Changes to a nanobody against a ferredoxin-type domain, one mutant at a time

The target is the 4Fe-4S ferredoxin-type domain-containing protein from Candidatus Lokiarchaeota.

Target sequence: MNNKEGTFFSPKMKIVEVCHKCRACVYACPVKAIKWGVGEIIVDRFKCAQYVLKKGECFNCVAECHQGAIALEEYELKDGKIKKK

Starting nanobody, numbered sequentially along the chain: QVQLVESGGGVVQPGRSLRLSCAASGSIDKIDVMGWYRQAPGKQRELVASIDDLLDTINYADSVKGRFTISRDNSKNTMYLQMNSLKPEDTAVYYCYAIIRYYLNEDEEELRNYWGQGTQVTVSS

Predicted complex (target, then binder):
């Protein structure tokens, strides 16, 4: 009901060419915010935001991406909107 | 633009059942929440039941637990409320409610709230 707001770090696939498509990042996510799309990941940023803002931080997906294809970027959730900072 | 269209309301005797439907149509990227609120005469609008895909929860008001069941057909963007063992205190206007997520670009998205027009449910002898 009352979703937390604020800034949070959330994954984005930065280097598609190094991704080995192993899906470790998908399985590492505690709230299933990451799905495999066409050739790269799709991130449910609201699910990610709700978890990170509640927990303070999360690095699971980046930690399990051994090829370095994914990096965390800073986003802000305010007034029902998510924007990259 | 989005429309939420309720159906299935009516007048029934206590102890009977009704099934409400809510169909969502229009420009819909992702439905995060769908649910039912109701407002009885002289009372505040209250949550009856909801399916929250963002939190992965299904919620019911205490007054309807065990009698009402919410369900959803994702292929049709349609939600249902099965109302069993209806009581006079269930008399209210029932409103379909949705929170729909829009992807503005790869780095921006927003939630928008939508309400249906309401359908009357009357439980009386």
């Amino acid at each position: 009901m009352n979703n937390k707001e604020g800034t949070f770090f959330s994954p984005k696939m930065k280097i598609v060419e190094v991704c080995h498509k192993c899906r470790a990042c998908v399985y590492a996510c505690p709230v299933k915010a990451i799905k495999w799309g066409v050739g790269e990941i799709i991130v449910d940023r609201f699910k990610c935001a709700q978890y990170v803002l509640k927990k303070g931080e999360c690095f699971n997906c980046v930690a399990e991406c051994h090829q370095g294809a994914i990096a965390l970027e800073e986003y802000e959730l305010k007034d029902g909107k998510i924007k990259k900072k | 633009q989005v429309q939420l269209v309720e159906s299935g309301g009516g007048v029934v005797q206590p102890g009977r059942s009704l099934r409400l439907s809510c169909a969502a149509s229009g420009s819909i990227d992702k439905i995060d929440v769908m649910g039912w609120y109701r407002q009885a005469p002289g009372k505040q609008r209250e949550l009856v039941a909801s399916i929250d895909d963002l939190l992965d929860t299904i919620n019911y008001a205490d007054s309807v637990k065990g009698r009402f069941t919410i369900s959803r057909d994702n292929s049709k963007n349609t939600m249902y409320l099965q109302m069993n063992s209806l009581k006079p205190e269930d008399t209210a206007v029932y409103y379909c409610y949705a929170i729909i997520r829009y992807y503005l670009n790869e780095d921006e998205e927003e939630l928008r709230n939508y309400w249906g027009q309401g359908t009357q449910v009357t439980v009386s002898s």

Every structure and every effect on binding described here is a computer prediction; none of these nanobodies has been made or tested.

The first mutant carries three substitutions: glutamate in place of Asp53 (CDR2), lysine in place of Arg101 and tyrosine in place of Glu109 (both CDR3). In the starting nanobody, Asp53 only grazes target Lys47. Arg101 forms a salt bridge with target Asp44 and lies against Phe46, which Glu109 also touches, while the backbone of Glu109 pairs with that of Ile82. The mutant is predicted to bind far worse, so the starting nanobody remains the working design, the one each new mutant is built from. The model finds no reliable placement for the mutant, so there are no new contacts to read. Tyrosine's bulk at 109 may be a problem, but the three changes cannot be separated.

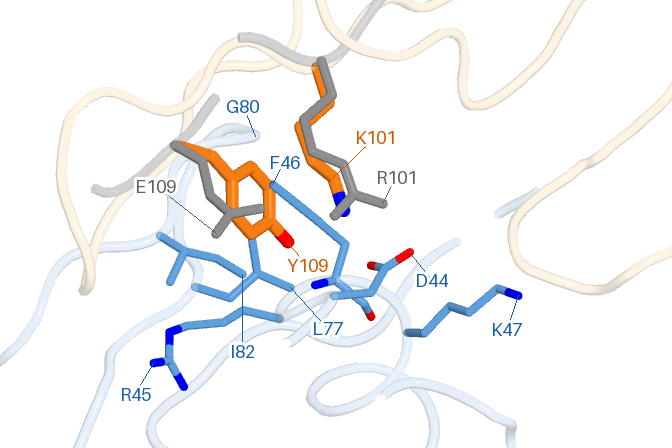
Tyrosine at 109 and lysine at 101 (orange) over the old side chains (gray), laid onto the earlier pose, with target residues including Asp44, Phe46 and Ile82 in blue. Each close-up shows one of several predicted models, with close polar atoms joined by dashes; some don't hold up in repeat predictions, and the text doesn't count them.

The next mutant has one substitution, methionine in place of Arg101, the CDR3 residue that pairs with target Asp44 and rests on Phe46. Predicted affinity increases, and the mutant becomes the working design. Met101 keeps the contact with Phe46 but gives up the salt bridge, and Tyr103 of the nanobody now touches target Ile42. Perhaps freeing the arginine's charge from water cost more than its salt bridge returned.

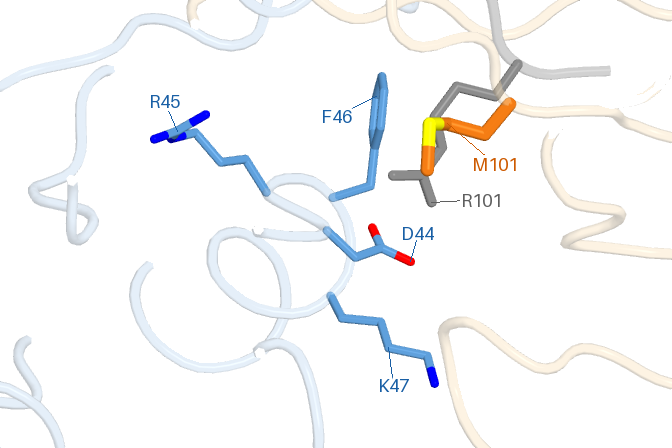
Methionine in place of Arg101, near target Asp44, Arg45, Phe46 and Lys47.

Two substitutions come next: tyrosine in place of Asp53 in CDR2, and aspartate in place of Glu109 in CDR3. Asp53 still barely reaches target Lys47. Glu109 now has a salt bridge with target Arg45, contacts Arg45 and Phe46, and keeps its backbone pairing with Ile82. This mutant ranks far lower, and the working design stands. Again no dependable pose emerges. Aspartate keeps the charge on a shorter side chain, so reach may matter at 109, though Tyr53 could equally be at fault.

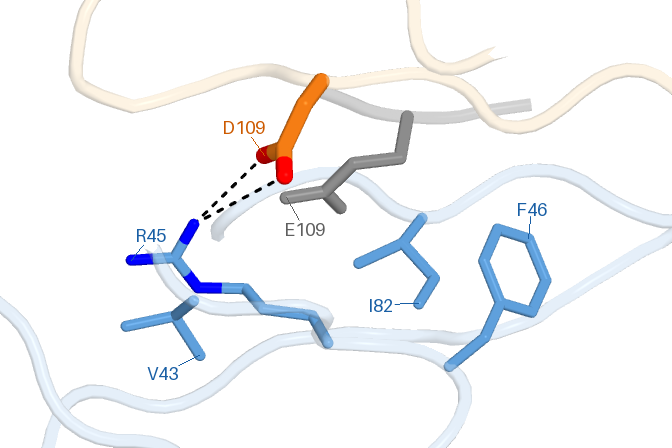
Aspartate in place of Glu109, with target Val43, Arg45, Phe46 and Ile82.

Phenylalanine in place of Leu111 is the sole substitution in the following mutant. Leu111, in CDR3, sits against target Phe46 while its backbone pairs with that of Gly80. The mutant is predicted to weaken binding severely, and the working design is kept. The model cannot place it with any confidence. Because nothing else changed, the loss belongs to this substitution; the likely reason is that the larger aromatic ring does not fit.

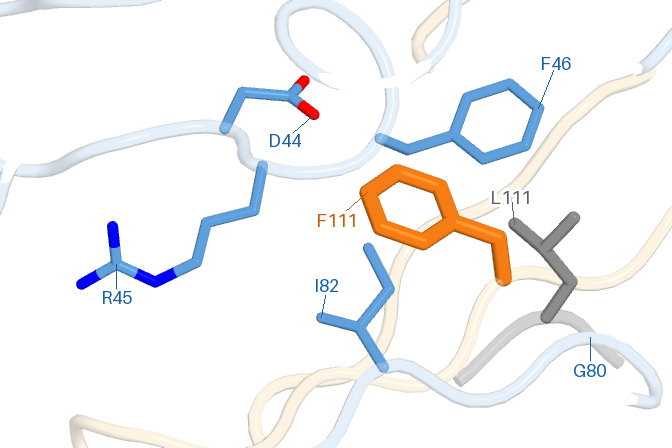
Phenylalanine in place of Leu111, with target Asp44, Arg45, Phe46, Gly80 and Ile82.

Another mutant combines asparagine in place of Lys30 (CDR1) with glutamine in place of Glu109. Lys30 forms a salt bridge with target Asp44 but also lies near the like-charged Lys47; Glu109 has its salt bridge with Arg45. The pair is predicted to strengthen binding, and both substitutions enter the working design. Asn30 only brushes target Lys35 and Asp44. The side chain of Gln109 hydrogen-bonds to the backbone of Val43 and Arg45, and its own backbone pairing with Ile82 persists. A neutral amide may suit this mixed-charge patch, but neither substitution can be credited alone.

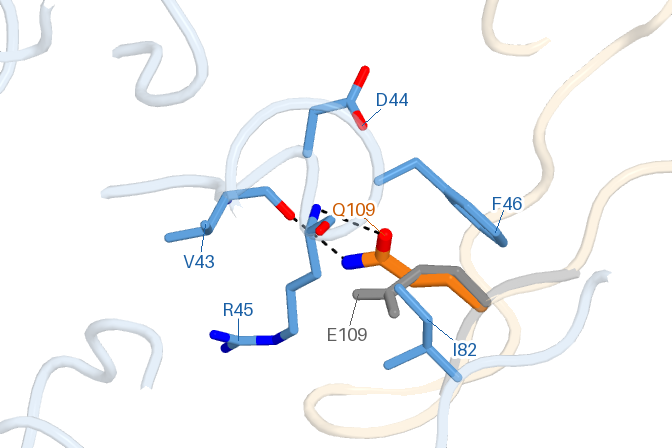
Glutamine in place of Glu109, with target Val43, Asp44, Arg45, Phe46 and Ile82.

Phenylalanine in place of Ile100 and isoleucine in place of Leu111 are then tried together. Ile100, in CDR3, has no steady contact with the target; Leu111 has its usual place against Phe46. This mutant ranks far lower and is set aside. Phe100 still finds no steady partner, while Ile111 touches both Phe46 and Gly80 and keeps the backbone pairing. Gln109 loses its contact with Phe46, but the contacts do not explain so large a drop.

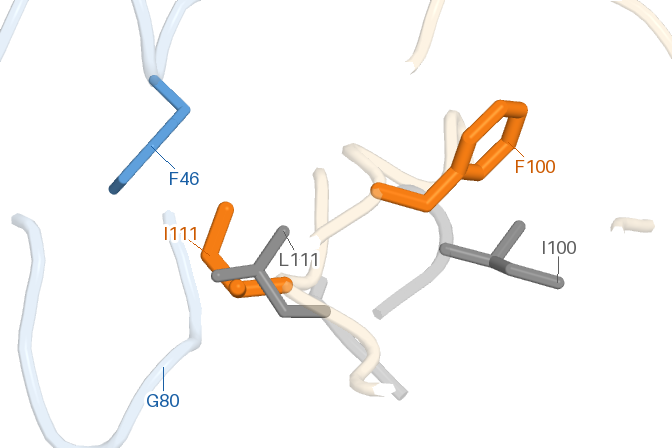
Isoleucine in place of Leu111 and phenylalanine in place of Ile100, with target Phe46 and Gly80.

The same isoleucine in place of Leu111 returns, now alongside lysine in place of Asn30, which has only light contact with target Lys35 and Asp44. Predicted affinity decreases, and the working design is unchanged. Lys30 recovers its salt bridge with Asp44 but again sits close to Lys47, and that repulsion may offset the gain. Ile111 gains contact with Gly80, so its share in the loss is unclear.

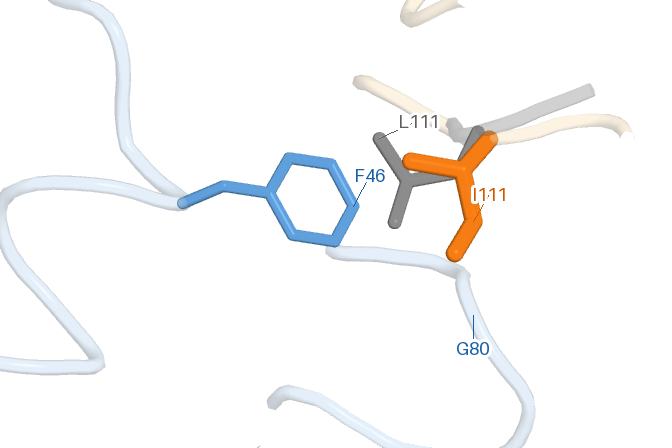
Isoleucine in place of Leu111, with target Phe46 and Gly80.

Glutamine in place of Asp56 is a single substitution in CDR2, at a residue with no steady contact with the target. The mutant is predicted to bind about as well as the working design, which is retained. Gln56 makes no steady contact either, which fits the lack of effect.

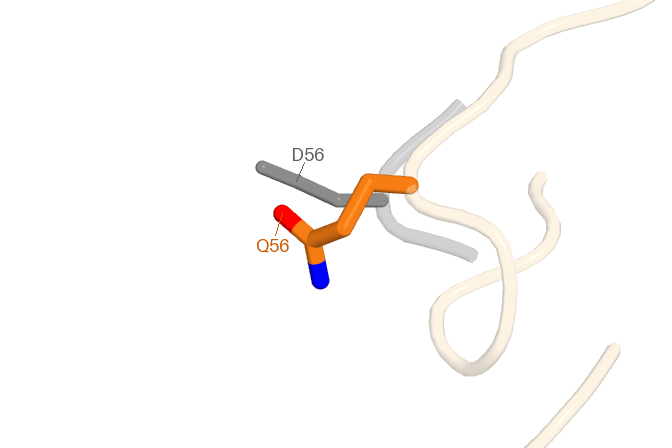
Glutamine in place of Asp56; no target residue lies close enough to be drawn.

Phenylalanine in place of Ile100 is now tested by itself, at a CDR3 position that does not steadily touch the target. It is predicted to weaken binding, and the working design holds. Phe100 makes no steady contact, and elsewhere contacts are both gained and lost, so they do not settle the matter. The larger ring may disturb the loop from within.

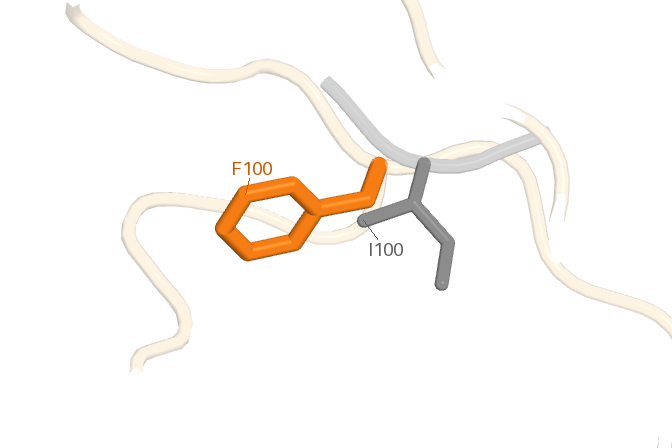
Phenylalanine in place of Ile100; no target residue lies close enough to be drawn.

Next, isoleucine in place of Tyr103 is joined by glutamate in place of Gln109. Tyr103, in CDR3, lies on target Ile42; Gln109 hydrogen-bonds to the backbone of Val43 and Arg45. The mutant ranks lower and is not carried forward. Ile103 hardly reaches Ile42. Glu109 regains the salt bridge with Arg45 but places its negative charge near that of Asp44, a plausible cost, though the smaller side chain at 103 may also contribute.

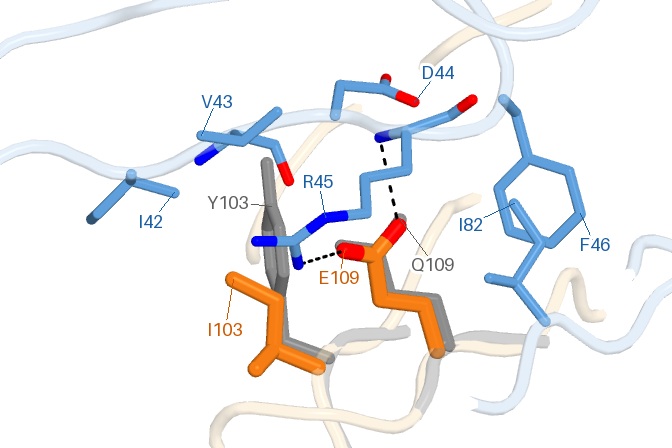
Glutamate in place of Gln109 and isoleucine in place of Tyr103, with target residues including Ile42, Asp44 and Arg45.

Three substitutions make up the following mutant: glutamine in place of Asp56, serine in place of Met101 and isoleucine in place of Leu111. Asp56 has no steady contact, Met101 touches target Asp44 and Phe46, and Leu111 rests on Phe46. Predicted affinity increases, and all three join the working design. Gln56 now meets Val31, Ser101 just grazes Phe46, and Ile111 touches Phe46, Gly80 and Ile82. The branched isoleucine may fill this greasy pocket well, but the gain belongs to the set.

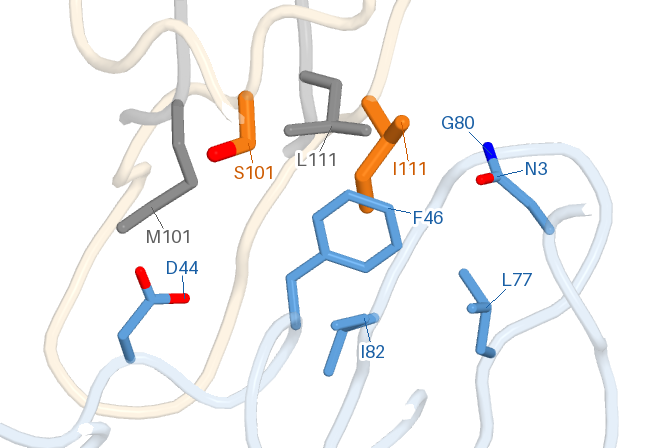
Isoleucine in place of Leu111 and serine in place of Met101, with target residues including Asp44, Phe46, Gly80 and Ile82.

Glutamate in place of Gln109 is then paired with leucine in place of Ile111. In the working design, the side chain of Gln109 hydrogen-bonds to Asp44 and to the backbone of Arg45 and Phe46, while Ile111 has its three neighbors. This mutant is predicted to bind worse, and the working design remains. Glu109 trades the hydrogen bond to Asp44 for like-charge proximity, a likely penalty despite its salt bridge with Arg45. Leu111 keeps only Phe46 and the backbone pairing with Gly80.

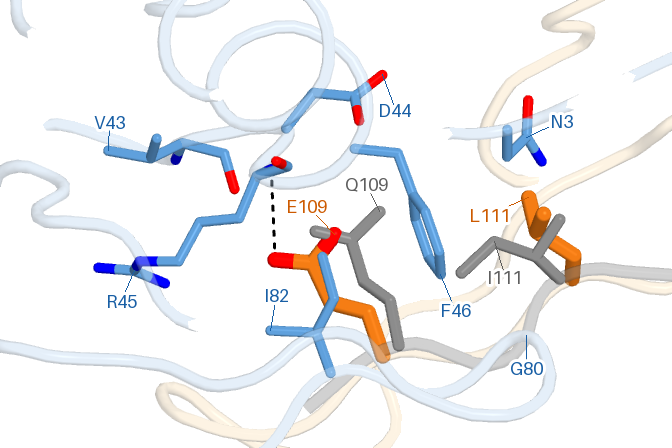
Glutamate in place of Gln109 and leucine in place of Ile111, with target residues including Asp44, Arg45, Phe46 and Gly80.

Another triple mutant has glycine in place of Tyr97, proline in place of Gln109 and valine in place of Ile111, all in CDR3. Tyr97 lies against target Met1; the other two hold the contacts just described. The mutant ranks far lower and is dropped. The model offers no believable pose. Glycine has no side chain to cover Met1 and proline has no amide to replace glutamine's, but the blame cannot be divided.

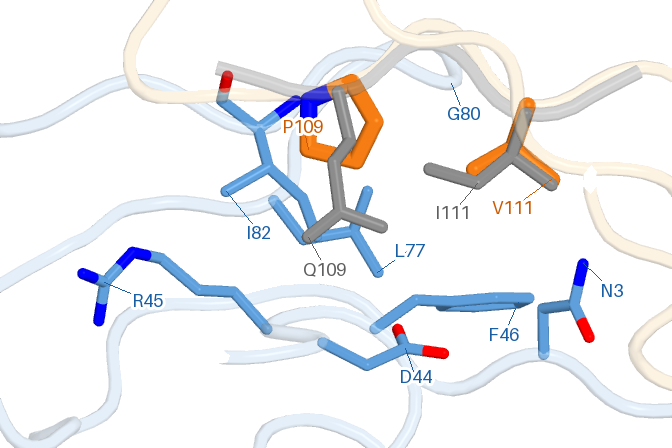
Proline in place of Gln109 and valine in place of Ile111, laid onto the earlier pose, with target residues including Asp44, Phe46 and Ile82.

Glutamate in place of Leu54 (CDR2) comes with histidine in place of Tyr103. Leu54 covers target Phe46, Lys47 and Gln50; Tyr103 now touches Asp44. Binding is predicted to be far weaker, and the working design stays. Glu54 forms a salt bridge with Lys35 but leaves all three of leucine's neighbors. His103 touches Ile42, and its side chain hydrogen-bonds to the backbone of Val43. Losing greasy cover over Phe46 is a probable cause, though His103 is not cleared.

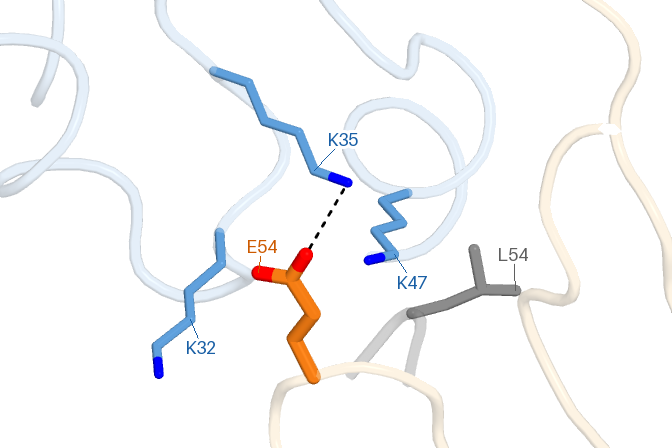
Glutamate in place of Leu54, with the old nanobody laid onto the new pose and target Lys32, Lys35 and Lys47 drawn.

Tyrosine in place of Leu54 is tried alone, against the same three target neighbors. Predicted affinity decreases, and leucine is kept. Tyr54 holds all three contacts and adds Asn3, yet elsewhere Asp107 loses a salt bridge with Arg45 and Ile111 loses Ile82. The larger side chain may push the rest of the interface slightly out of place.

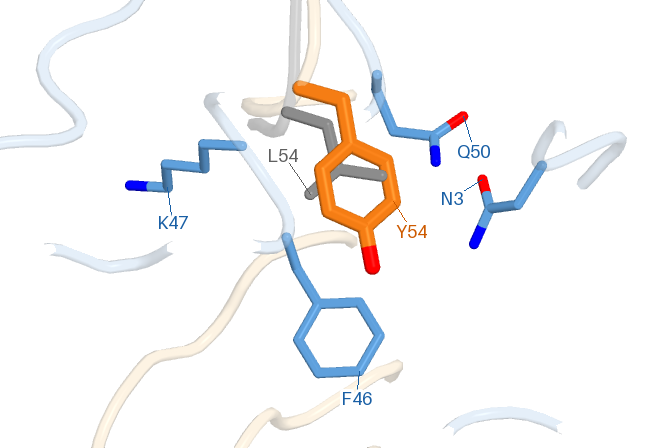
Tyrosine in place of Leu54, with target Asn3, Phe46, Lys47 and Gln50.

The next mutant puts tyrosine in place of Glu108 and histidine in place of Gln109. Glu108, in CDR3, lies against target Lys83, and Gln109 has its hydrogen bonds to Asp44, Arg45 and Phe46. The mutant is predicted to weaken binding, so neither substitution is adopted. Tyr108 touches Lys81 and Lys83 but brings no negative charge to these lysines. His109 keeps the backbone pairing with Ile82 but none of glutamine's side-chain hydrogen bonds, which may be the greater loss.

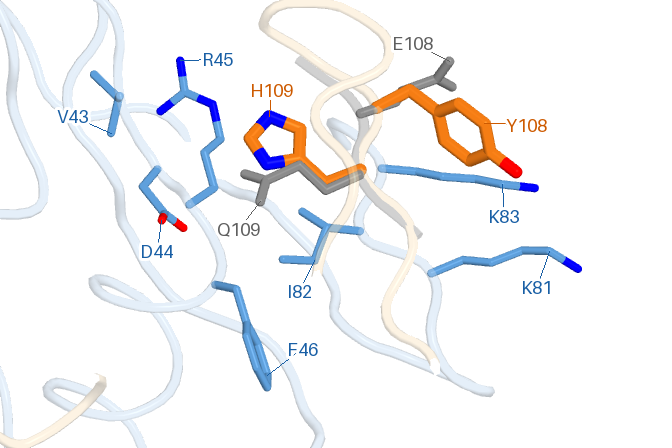
Histidine in place of Gln109 and tyrosine in place of Glu108, with target residues including Asp44, Arg45, Lys81 and Lys83.

Serine in place of Asp53 is combined with glutamate in place of Asp107. Asp53 now forms a salt bridge with target Lys47; Asp107, in CDR3, has salt bridges with Lys12 and Arg45 and a hydrogen bond to Tyr75. The mutant ranks lower, and the working design is unchanged. Ser53 barely touches Lys47. Glu107 keeps Lys12 and Tyr75 but loses Arg45 and comes near the like-charged Glu73. Lost charge pairing is the likely reason, with the two contributions unresolved.

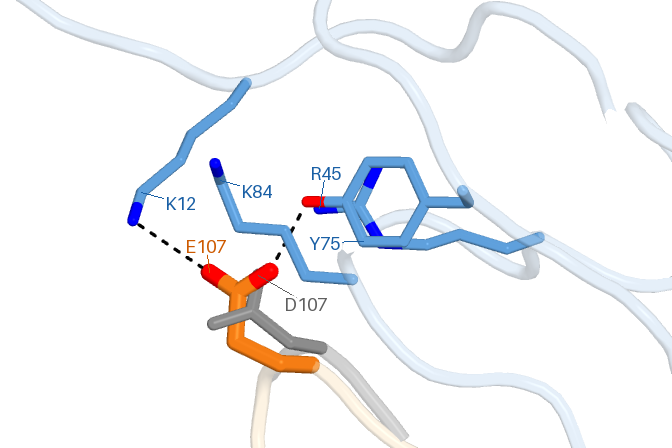
Glutamate in place of Asp107, with target Lys12, Arg45, Tyr75 and Lys84.

The best design is therefore the mutant that brought in Gln56, Ser101 and Ile111, which also carries Asn30 and Gln109. It is predicted to bind far better than the starting nanobody, with moderate confidence in its modelled interface.

Final nanobody: QVQLVESGGGVVQPGRSLRLSCAASGSIDNIDVMGWYRQAPGKQRELVASIDDLLQTINYADSVKGRFTISRDNSKNTMYLQMNSLKPEDTAVYYCYAIISYYLNEDEQEIRNYWGQGTQVTVSS

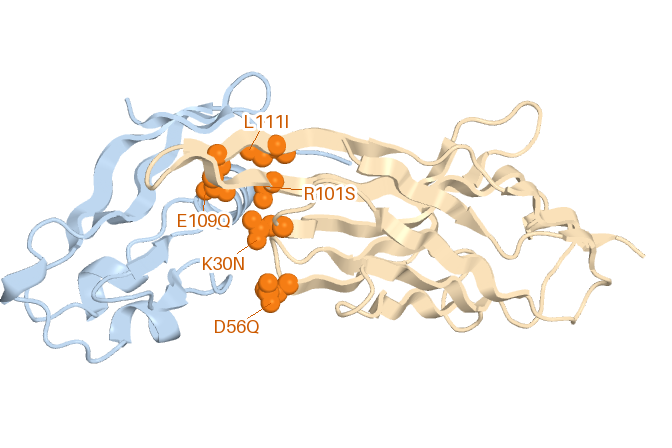
The whole final complex, target in pale blue and nanobody in pale orange, with the side chains that differ from the start as orange spheres.

What this target wants, according to the predictions, is a CDR3 that lies along its strand from Lys81 to Lys84 and reaches Phe46. Position 111 favors a mid-sized aliphatic side chain: phenylalanine alone is severely costly, while isoleucine appears in the best design but was never tested alone. Position 109 seems to favor glutamine, whose neutral amide suits the backbone near Asp44 and Arg45; every alternative ranked lower, though always alongside other changes. Position 54 wants leucine over Phe46, since tyrosine alone is worse and glutamate, with a second change, much worse.

Around these, acidic residues at 53, 106, 107 and 108 face a target rich in lysine, and aspartate at 107 also reaches Arg45. Aromatic residues at 97 and 103 appear useful against Met1 and the Ile42 to Asp44 stretch, on less certain evidence. Position 101 does not need its original positive charge. The predictions advise against a larger ring at 100, even though it never steadily touches the target, and against assuming that a new salt bridge pays for lost packing or nearby like charges.